# Reading a minibinder's interface with a SUKH-3 domain protein

Our starting design is a 63-residue minibinder that lays its fourth strand, the following loop, its helix and its tail against a SUKH-3 domain containing protein from Actinomycetes.

Target: MSAEAYHWPPEVTAHMTAAGWSPERRVDVSAWEEELSRTSGFRMHTAAARFLAEFGGLKVPEGPNEPGQQVASDEFDLDPLEGEKMRPYFQRVGRAAVGELYPIGSVAGGHALLAIDEAETVFMLFGDHCRRIGVGREAIANLILGRRPQ

Starting binder: MIEVEYKDIRVEVRDDKIIIEKDGKRREFDRKLFKFPDLKNEEDVIEFLEKYANFISYIFEDE

Folding the sequences together gives this model.
Amino acid sequence: MSAEAYHWPPEVTAHMTAAGWSPERRVDVSAWEEELSRTSGFRMHTAAARFLAEFGGLKVPEGPNEPGQQVASDEFDLDPLEGEKMRPYFQRVGRAAVGELYPIGSVAGGHALLAIDEAETVFMLFGDHCRRIGVGREAIANLILGRRPQ
Amino acid sequence: MIEVEYKDIRVEVRDDKIIIEKDGKRREFDRKLFKFPDLKNEEDVIEFLEKYANFISYIFEDE
Repeated sequence: MSAEAYHWPPEVTAHMTAAGWSPERRVDVSAWEEELSRTSGFRMHTAAARFLAEFGGLKVPEGPNEPGQQVASDEFDLDPLEGEKMRPYFQRVGRAAVGELYPIGSVAGGHALLAIDEAETVFMLFGDHCRRIGVGREAIANLILGRRPQ
Repeated sequence: MIEVEYKDIRVEVRDDKIIIEKDGKRREFDRKLFKFPDLKNEEDVIEFLEKYANFISYIFEDE
């Protein structure tokens, strides 16, 4: 199933709506593209542009962290500038990525970074690790609900 | 150099990196790359571990 067909569970939709998301949300990504190109040499690929046009700029509080959930949820900030100057690090740890990783934000106040590859797969980067979270909208649901990637 | 052990988590704070160990696993963070609070003493480290307990749990979970 493609990422574009993924439908959030109602609680994820409510959570993202409370954070400022709407189904029509579209933000201008050009300032991020220019800055990250200028400072870091990142090239904003189509998957990153689509993701950031819908979700960029949102600060999403942690999900409910209920008993029985697979992994813990934490707050995340979908500001691609959190990855500024991190291109060599992304290249070093991003071997599982399709094409190049592009920064899309951070988790837990910057203790981990979020990046998206050219296949729209979202990864969390921390220390020397690159952990797959999910594809597009699925990744957001996994971050909020504390689900393992499939 | 600070070394703290708190509830099965070991943290070593160096000038250039933060090292967190749990359950036989080790995660190293370059302090020039990753944002961390100013960890000057044992109390600061314990406060960090408590504030970000969800994050610490997440990074040591199996994939």

The binder's strand rests on target F126 to H129, and its loop reaches target E82, M86 and Y89. Aromatic side chains from the loop and helix gather around target H111, while the acidic tail pairs with target R131 and R148. However plausible, all structures and binding effects here are computed, not measured.

Each mutant carries binder swaps made on the incumbent, the best design so far, and is judged against it.

## 1. I59Y

Helix residue I59 rests on target F126. With I59Y, is binding tightened or loosened?

Prediction: Loosened, by the look of it. The mutant has no reliable pose, so we can only guess that tyrosine is too bulky here.

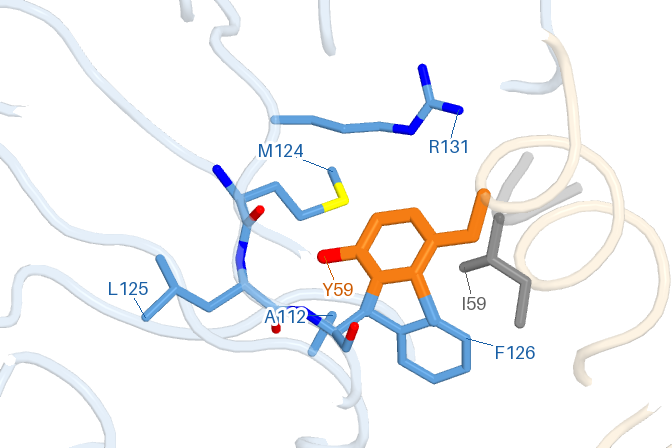
I59Y, with the old side chain gray, the new one orange, and target residues including M124, F126 and R131 blue. Only one of the repeated predictions is pictured each time, with dashes for its possible hydrogen bonds; the text goes by what most predictions agree on, which may be fewer bonds.

## 2. L33V

Loop residue L33 touches target M86 and Y89. Does L33V strengthen or weaken the complex?

Prediction: Weakens it. Valine keeps both partners but, being shorter, probably fits them less snugly.

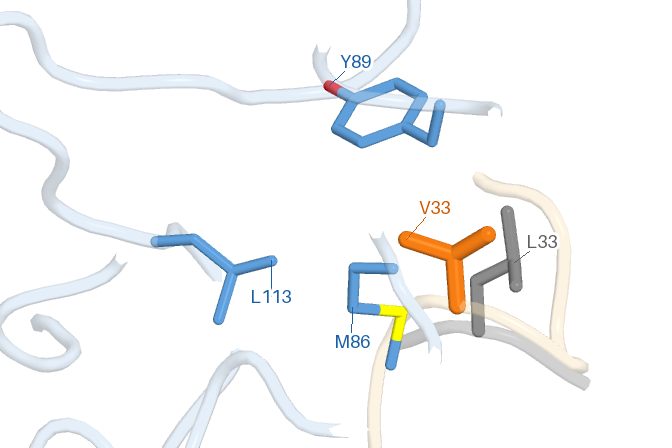
L33V beside target M86, Y89 and L113.

## 3. F29E/F55G

Strand residue F29 covers target F126 and G127. Helix residue F55 lies against target A108, H111 and A112, its backbone hydrogen-bonded to D74. Would F29E/F55G make the binder better?

Prediction: Probably not; it looks far worse. No trustworthy pose emerges. Losing two rings likely strips away hydrophobic packing, and glycine may destabilize the helix, but we cannot apportion blame.

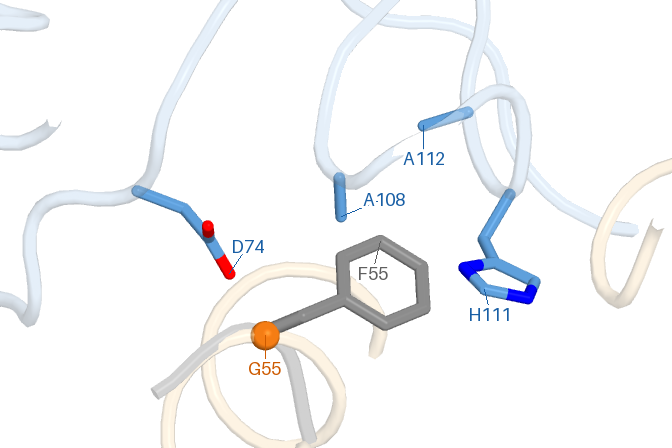
F55G laid onto the earlier pose, near target D74, A108, H111 and A112.

## 4. F48I/I59V

On the binder's helix, F48 contacts target H111 and I59 contacts target F126. True or false: F48I/I59V changes binding very little?

Prediction: False; binding deteriorates. The pose is uncertain, though either smaller side chain might leave a gap.

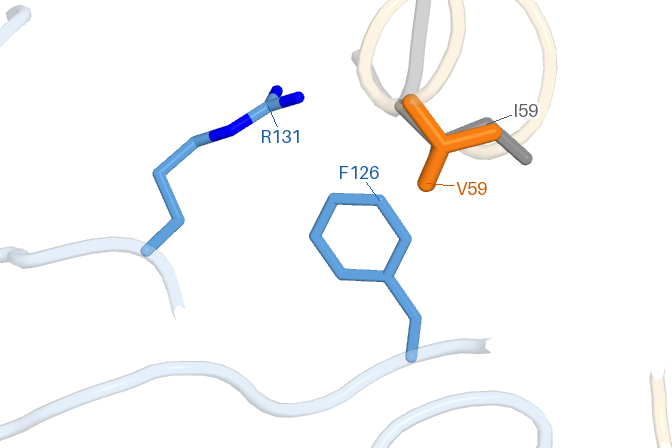
I59V beside target F126 and R131.

## 5. Y52R

Helix residue Y52 leans on target A108 and H111. Can you tell me what Y52R does to affinity?

Prediction: Raises it greatly, and this mutant becomes the incumbent. Arginine keeps both contacts, forms salt bridges with target D74 and E75, and hydrogen-bonds to the A108 backbone. Its long stem apparently preserves packing while its charge serves an acidic patch. Among other adjustments, binder K35 gains a backbone hydrogen bond with target G110.

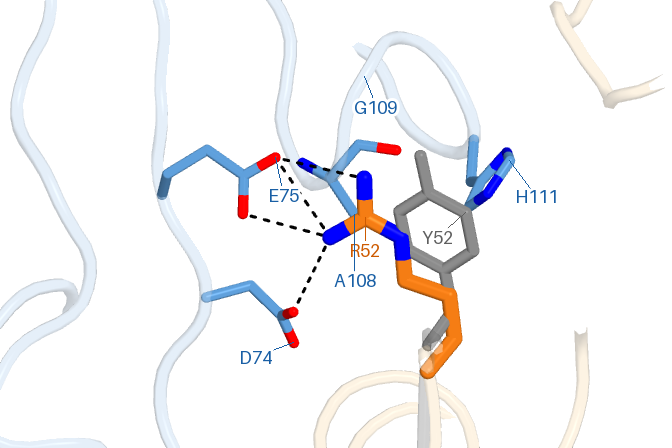
Y52R among target D74, E75, A108 and H111.

## 6. R27P

Strand residue R27 touches target F126 and hydrogen-bonds to H129, near the like charge of R131. Would you label R27P a gain, a loss or neutral?

Prediction: Loss. Proline only grazes target H129. It lacks arginine's reach and may also distort the strand.

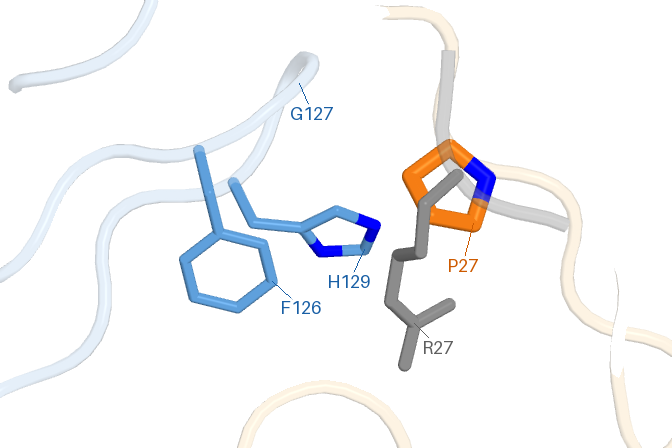
R27P beside target F126, G127 and H129.

## 7. Y58D/E63D

Helix residue Y58 lies on target M124 and R131, while tail residue E63 bonds to target H129 and R131. With Y58D/E63D, is binding tightened or loosened?

Prediction: Seemingly neither, so the incumbent stays. Binder D58 gives up packing for a salt bridge to target R131, while binder D63 loses its own bridge and merely brushes target H129. Gains and losses may balance.

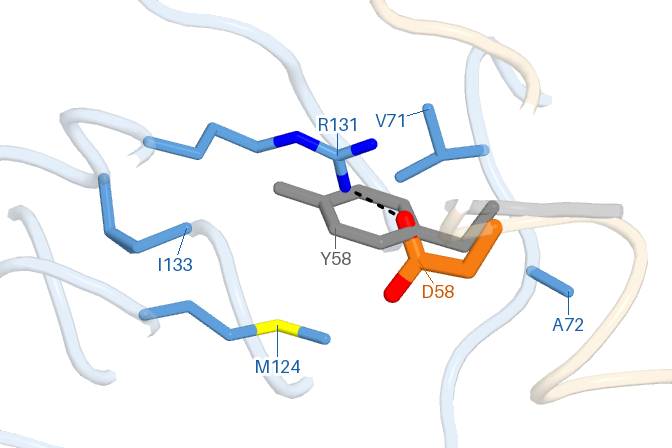
Y58D near target V71, M124 and R131.

## 8. R52W/Y58F

Binder R52 pairs with target D74 and E75, and binder Y58 touches target M124 and R131. Does R52W/Y58F strengthen or weaken the complex?

Prediction: Weakens it. Phenylalanine retains tyrosine's contacts. Tryptophan touches both acidic residues but cannot form salt bridges, a likely cause that this double swap does not isolate.

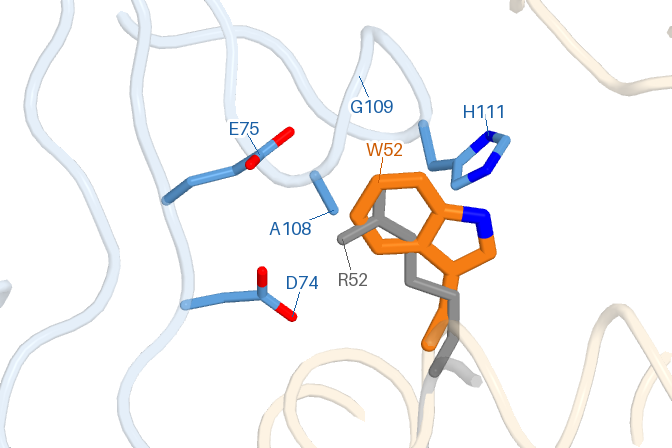
R52W among target D74, E75, A108 and H111.

## 9. F34Q/K35S

Loop residue F34 nestles among target Y89, A112, L113, L125 and F126, and binder K35 pairs with target E82. Would F34Q/K35S make the binder better?

Prediction: Probably not; it looks worse. Glutamine hydrogen-bonds to target Y89 and the G127 backbone but abandons most of the packing. Serine keeps the backbone bonds to target G110 and H111 without the salt bridge. Either loss could matter.

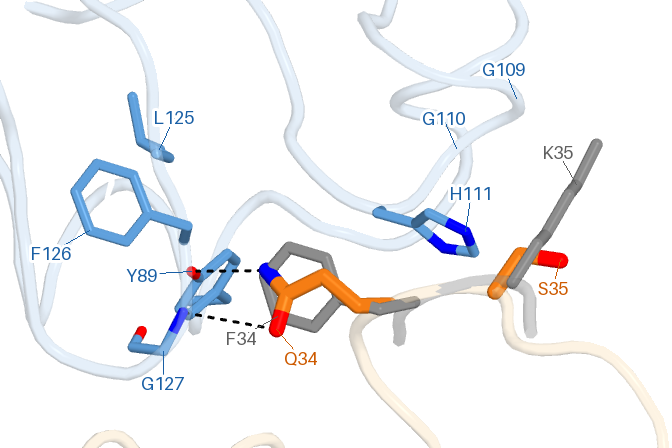
F34Q/K35S near target Y89, G110, H111 and G127.

## 10. K35Y/F55R

Binder K35 engages target E82, G110 and H111, while binder F55 covers target A108, H111 and A112. True or false: compared with the incumbent, K35Y/F55R changes binding very little?

Prediction: False; binding deteriorates sharply. The binder shifts, with tyrosine settling around target M86, Y89 and L113, and arginine pairing with target D74. These new contacts apparently cannot repay the lost bridge to target E82 and the displaced packing, though neither swap is tested alone.

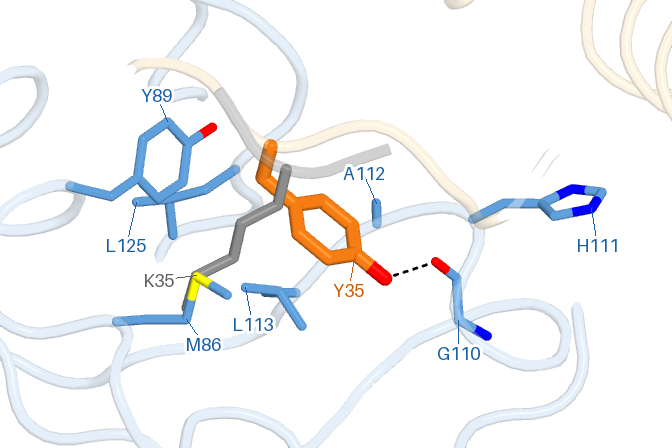
K35Y near target M86, Y89, G110 and L113, with the old binder laid onto the new pose.

## 11. Y58D

Return to binder Y58, whose ring rests on target M124 and R131. What does Y58D alone do to affinity?

Prediction: Leaves it about unchanged, and the swap is not kept. Aspartate forms salt bridges with target R131 and R148 and touches V71, which may just offset losing the ring.

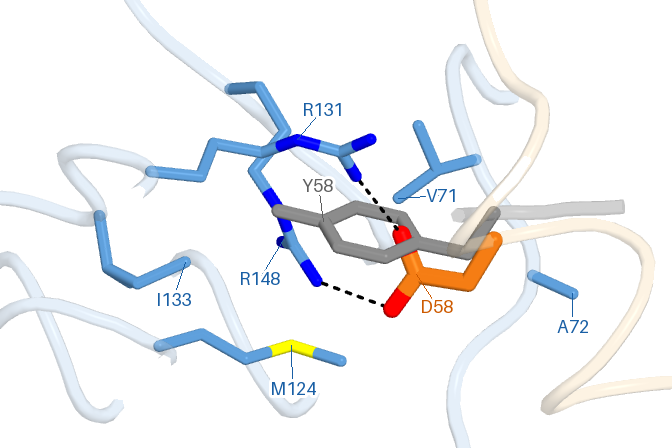
Y58D near target V71, M124, R131 and R148.

## 12. R27K

Binder R27 reaches from the strand to target F126 and H129. Is R27K a gain, a loss or neutral?

Prediction: Loss. Lysine holds on to target H129 but loses F126. The charge is unchanged, which suggests that arginine's longer reach and flat tip matter.

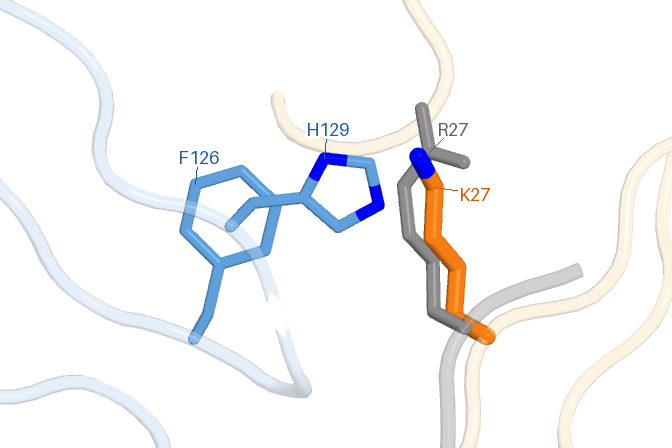
R27K beside target F126 and H129.

## 13. I59V

Binder I59 still sits against target F126. With I59V alone, is binding tightened or loosened?

Prediction: Seemingly neither, and isoleucine stays. Valine keeps the contact, so the extra carbon appears dispensable. This casts suspicion on F48I in mutant 4, although that mutant lacks Y52R.

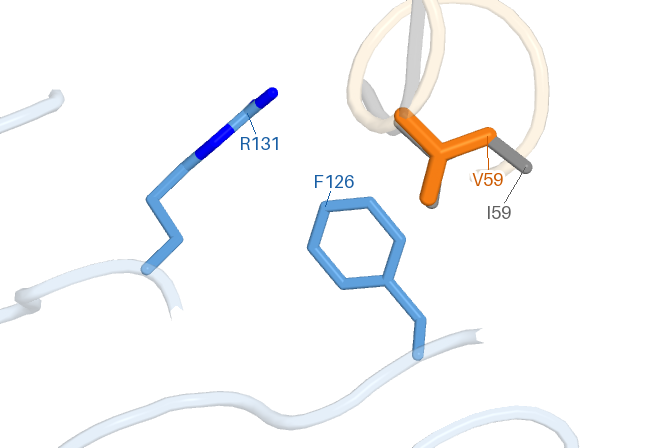
I59V near target F126 and R131.

## 14. F29L/Y58N

Binder F29 touches target F126 and G127, and binder Y58 meets target M124 and R131. Does F29L/Y58N strengthen or weaken the complex?

Prediction: Strengthens it, and both swaps join Y52R in the incumbent. Leucine still contacts target F126. Asparagine keeps the backbone hydrogen bond to target R131 and adds one from its side chain, although binder E63 loses its bridge there. A better leucine fit or the new bond could be responsible.

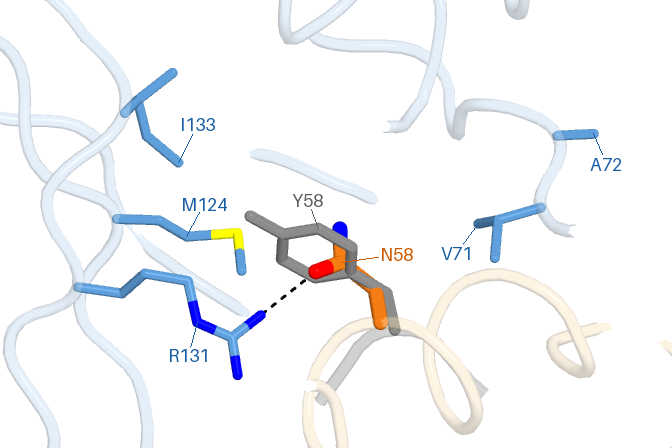
Y58N near target V71, M124 and R131.

## 15. F34H

Binder F34 now lies among target M86, Y89, H111, A112, L113 and L125. Would F34H make the binder better?

Prediction: Probably not; it looks worse. Histidine hydrogen-bonds to target Y89 and the backbones of H111 and G127, but loses much of the nonpolar contact. As with glutamine, polar bonds seem a poor substitute for filling this pocket.

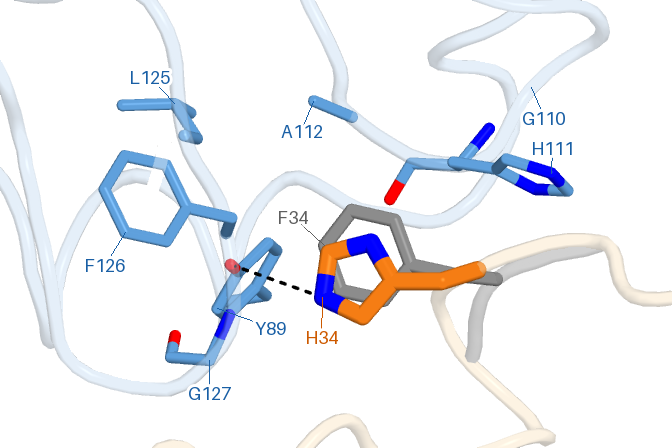
F34H among target Y89, H111, F126 and G127.

## 16. L33I

Binder L33 spans target M86 and Y89. True or false: L33I changes binding very little?

Prediction: False; binding deteriorates. Isoleucine keeps target M86 but loses Y89. Like valine, it branches next to the backbone, a shape that may suit this loop poorly.

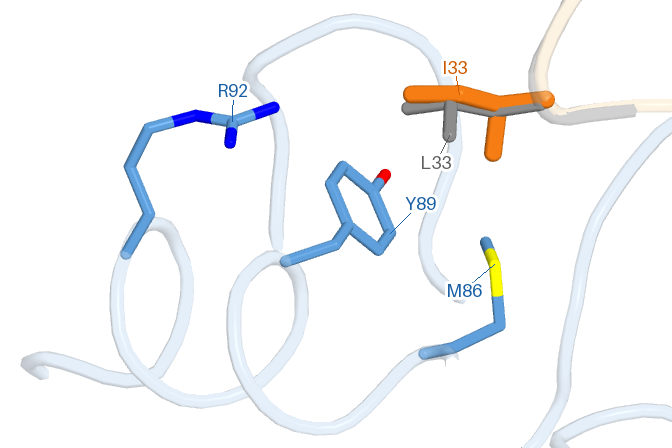
L33I beside target M86, Y89 and R92.

## 17. F36L

Loop residue F36 presses against target H111. Can you tell me what F36L does to affinity?

Prediction: Lowers it. Leucine still touches that histidine, but binder F48 loses it and binder L29 leaves target F126. Although the tail gains contacts, the ring may be needed to seat the wider interface.

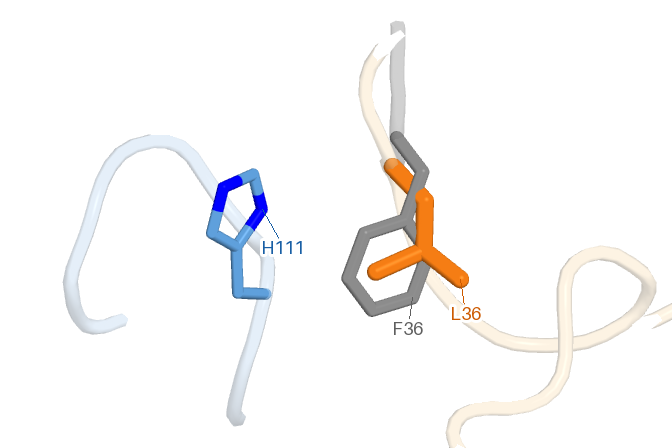
F36L beside target H111.

## What this target wants

The best design is F29L/Y52R/Y58N, predicted to bind far better than the start, with a confidently modelled interface.

Final binder: MIEVEYKDIRVEVRDDKIIIEKDGKRRELDRKLFKFPDLKNEEDVIEFLEKRANFISNIFEDE

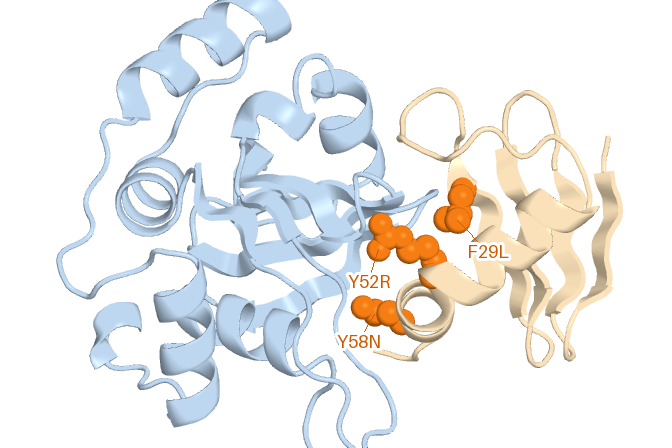
The final complex, with the target pale blue, the binder pale orange and the F29L/Y52R/Y58N side chains as orange spheres.

The predictions most clearly favor arginine at binder position 52, facing target D74 and E75. They favor phenylalanine at binder position 34 for the hydrophobic pocket and at 36 against target H111. Combined swaps suggest, less firmly, keeping binder K35, F48 and F55 too.

Elsewhere on the binder, they prefer arginine at 27, leucine at 33, and isoleucine or valine at 59. Leucine at 29 and asparagine at 58 are favored as a pair, with 58 tolerating polar side chains beside target R131.

They argue against polar replacements at binder position 34, valine or isoleucine at 33, tyrosine at 59 and proline at 27. Even the conservative R27K and F36L cost predicted affinity, so shape seems to matter here alongside charge and hydrophobicity.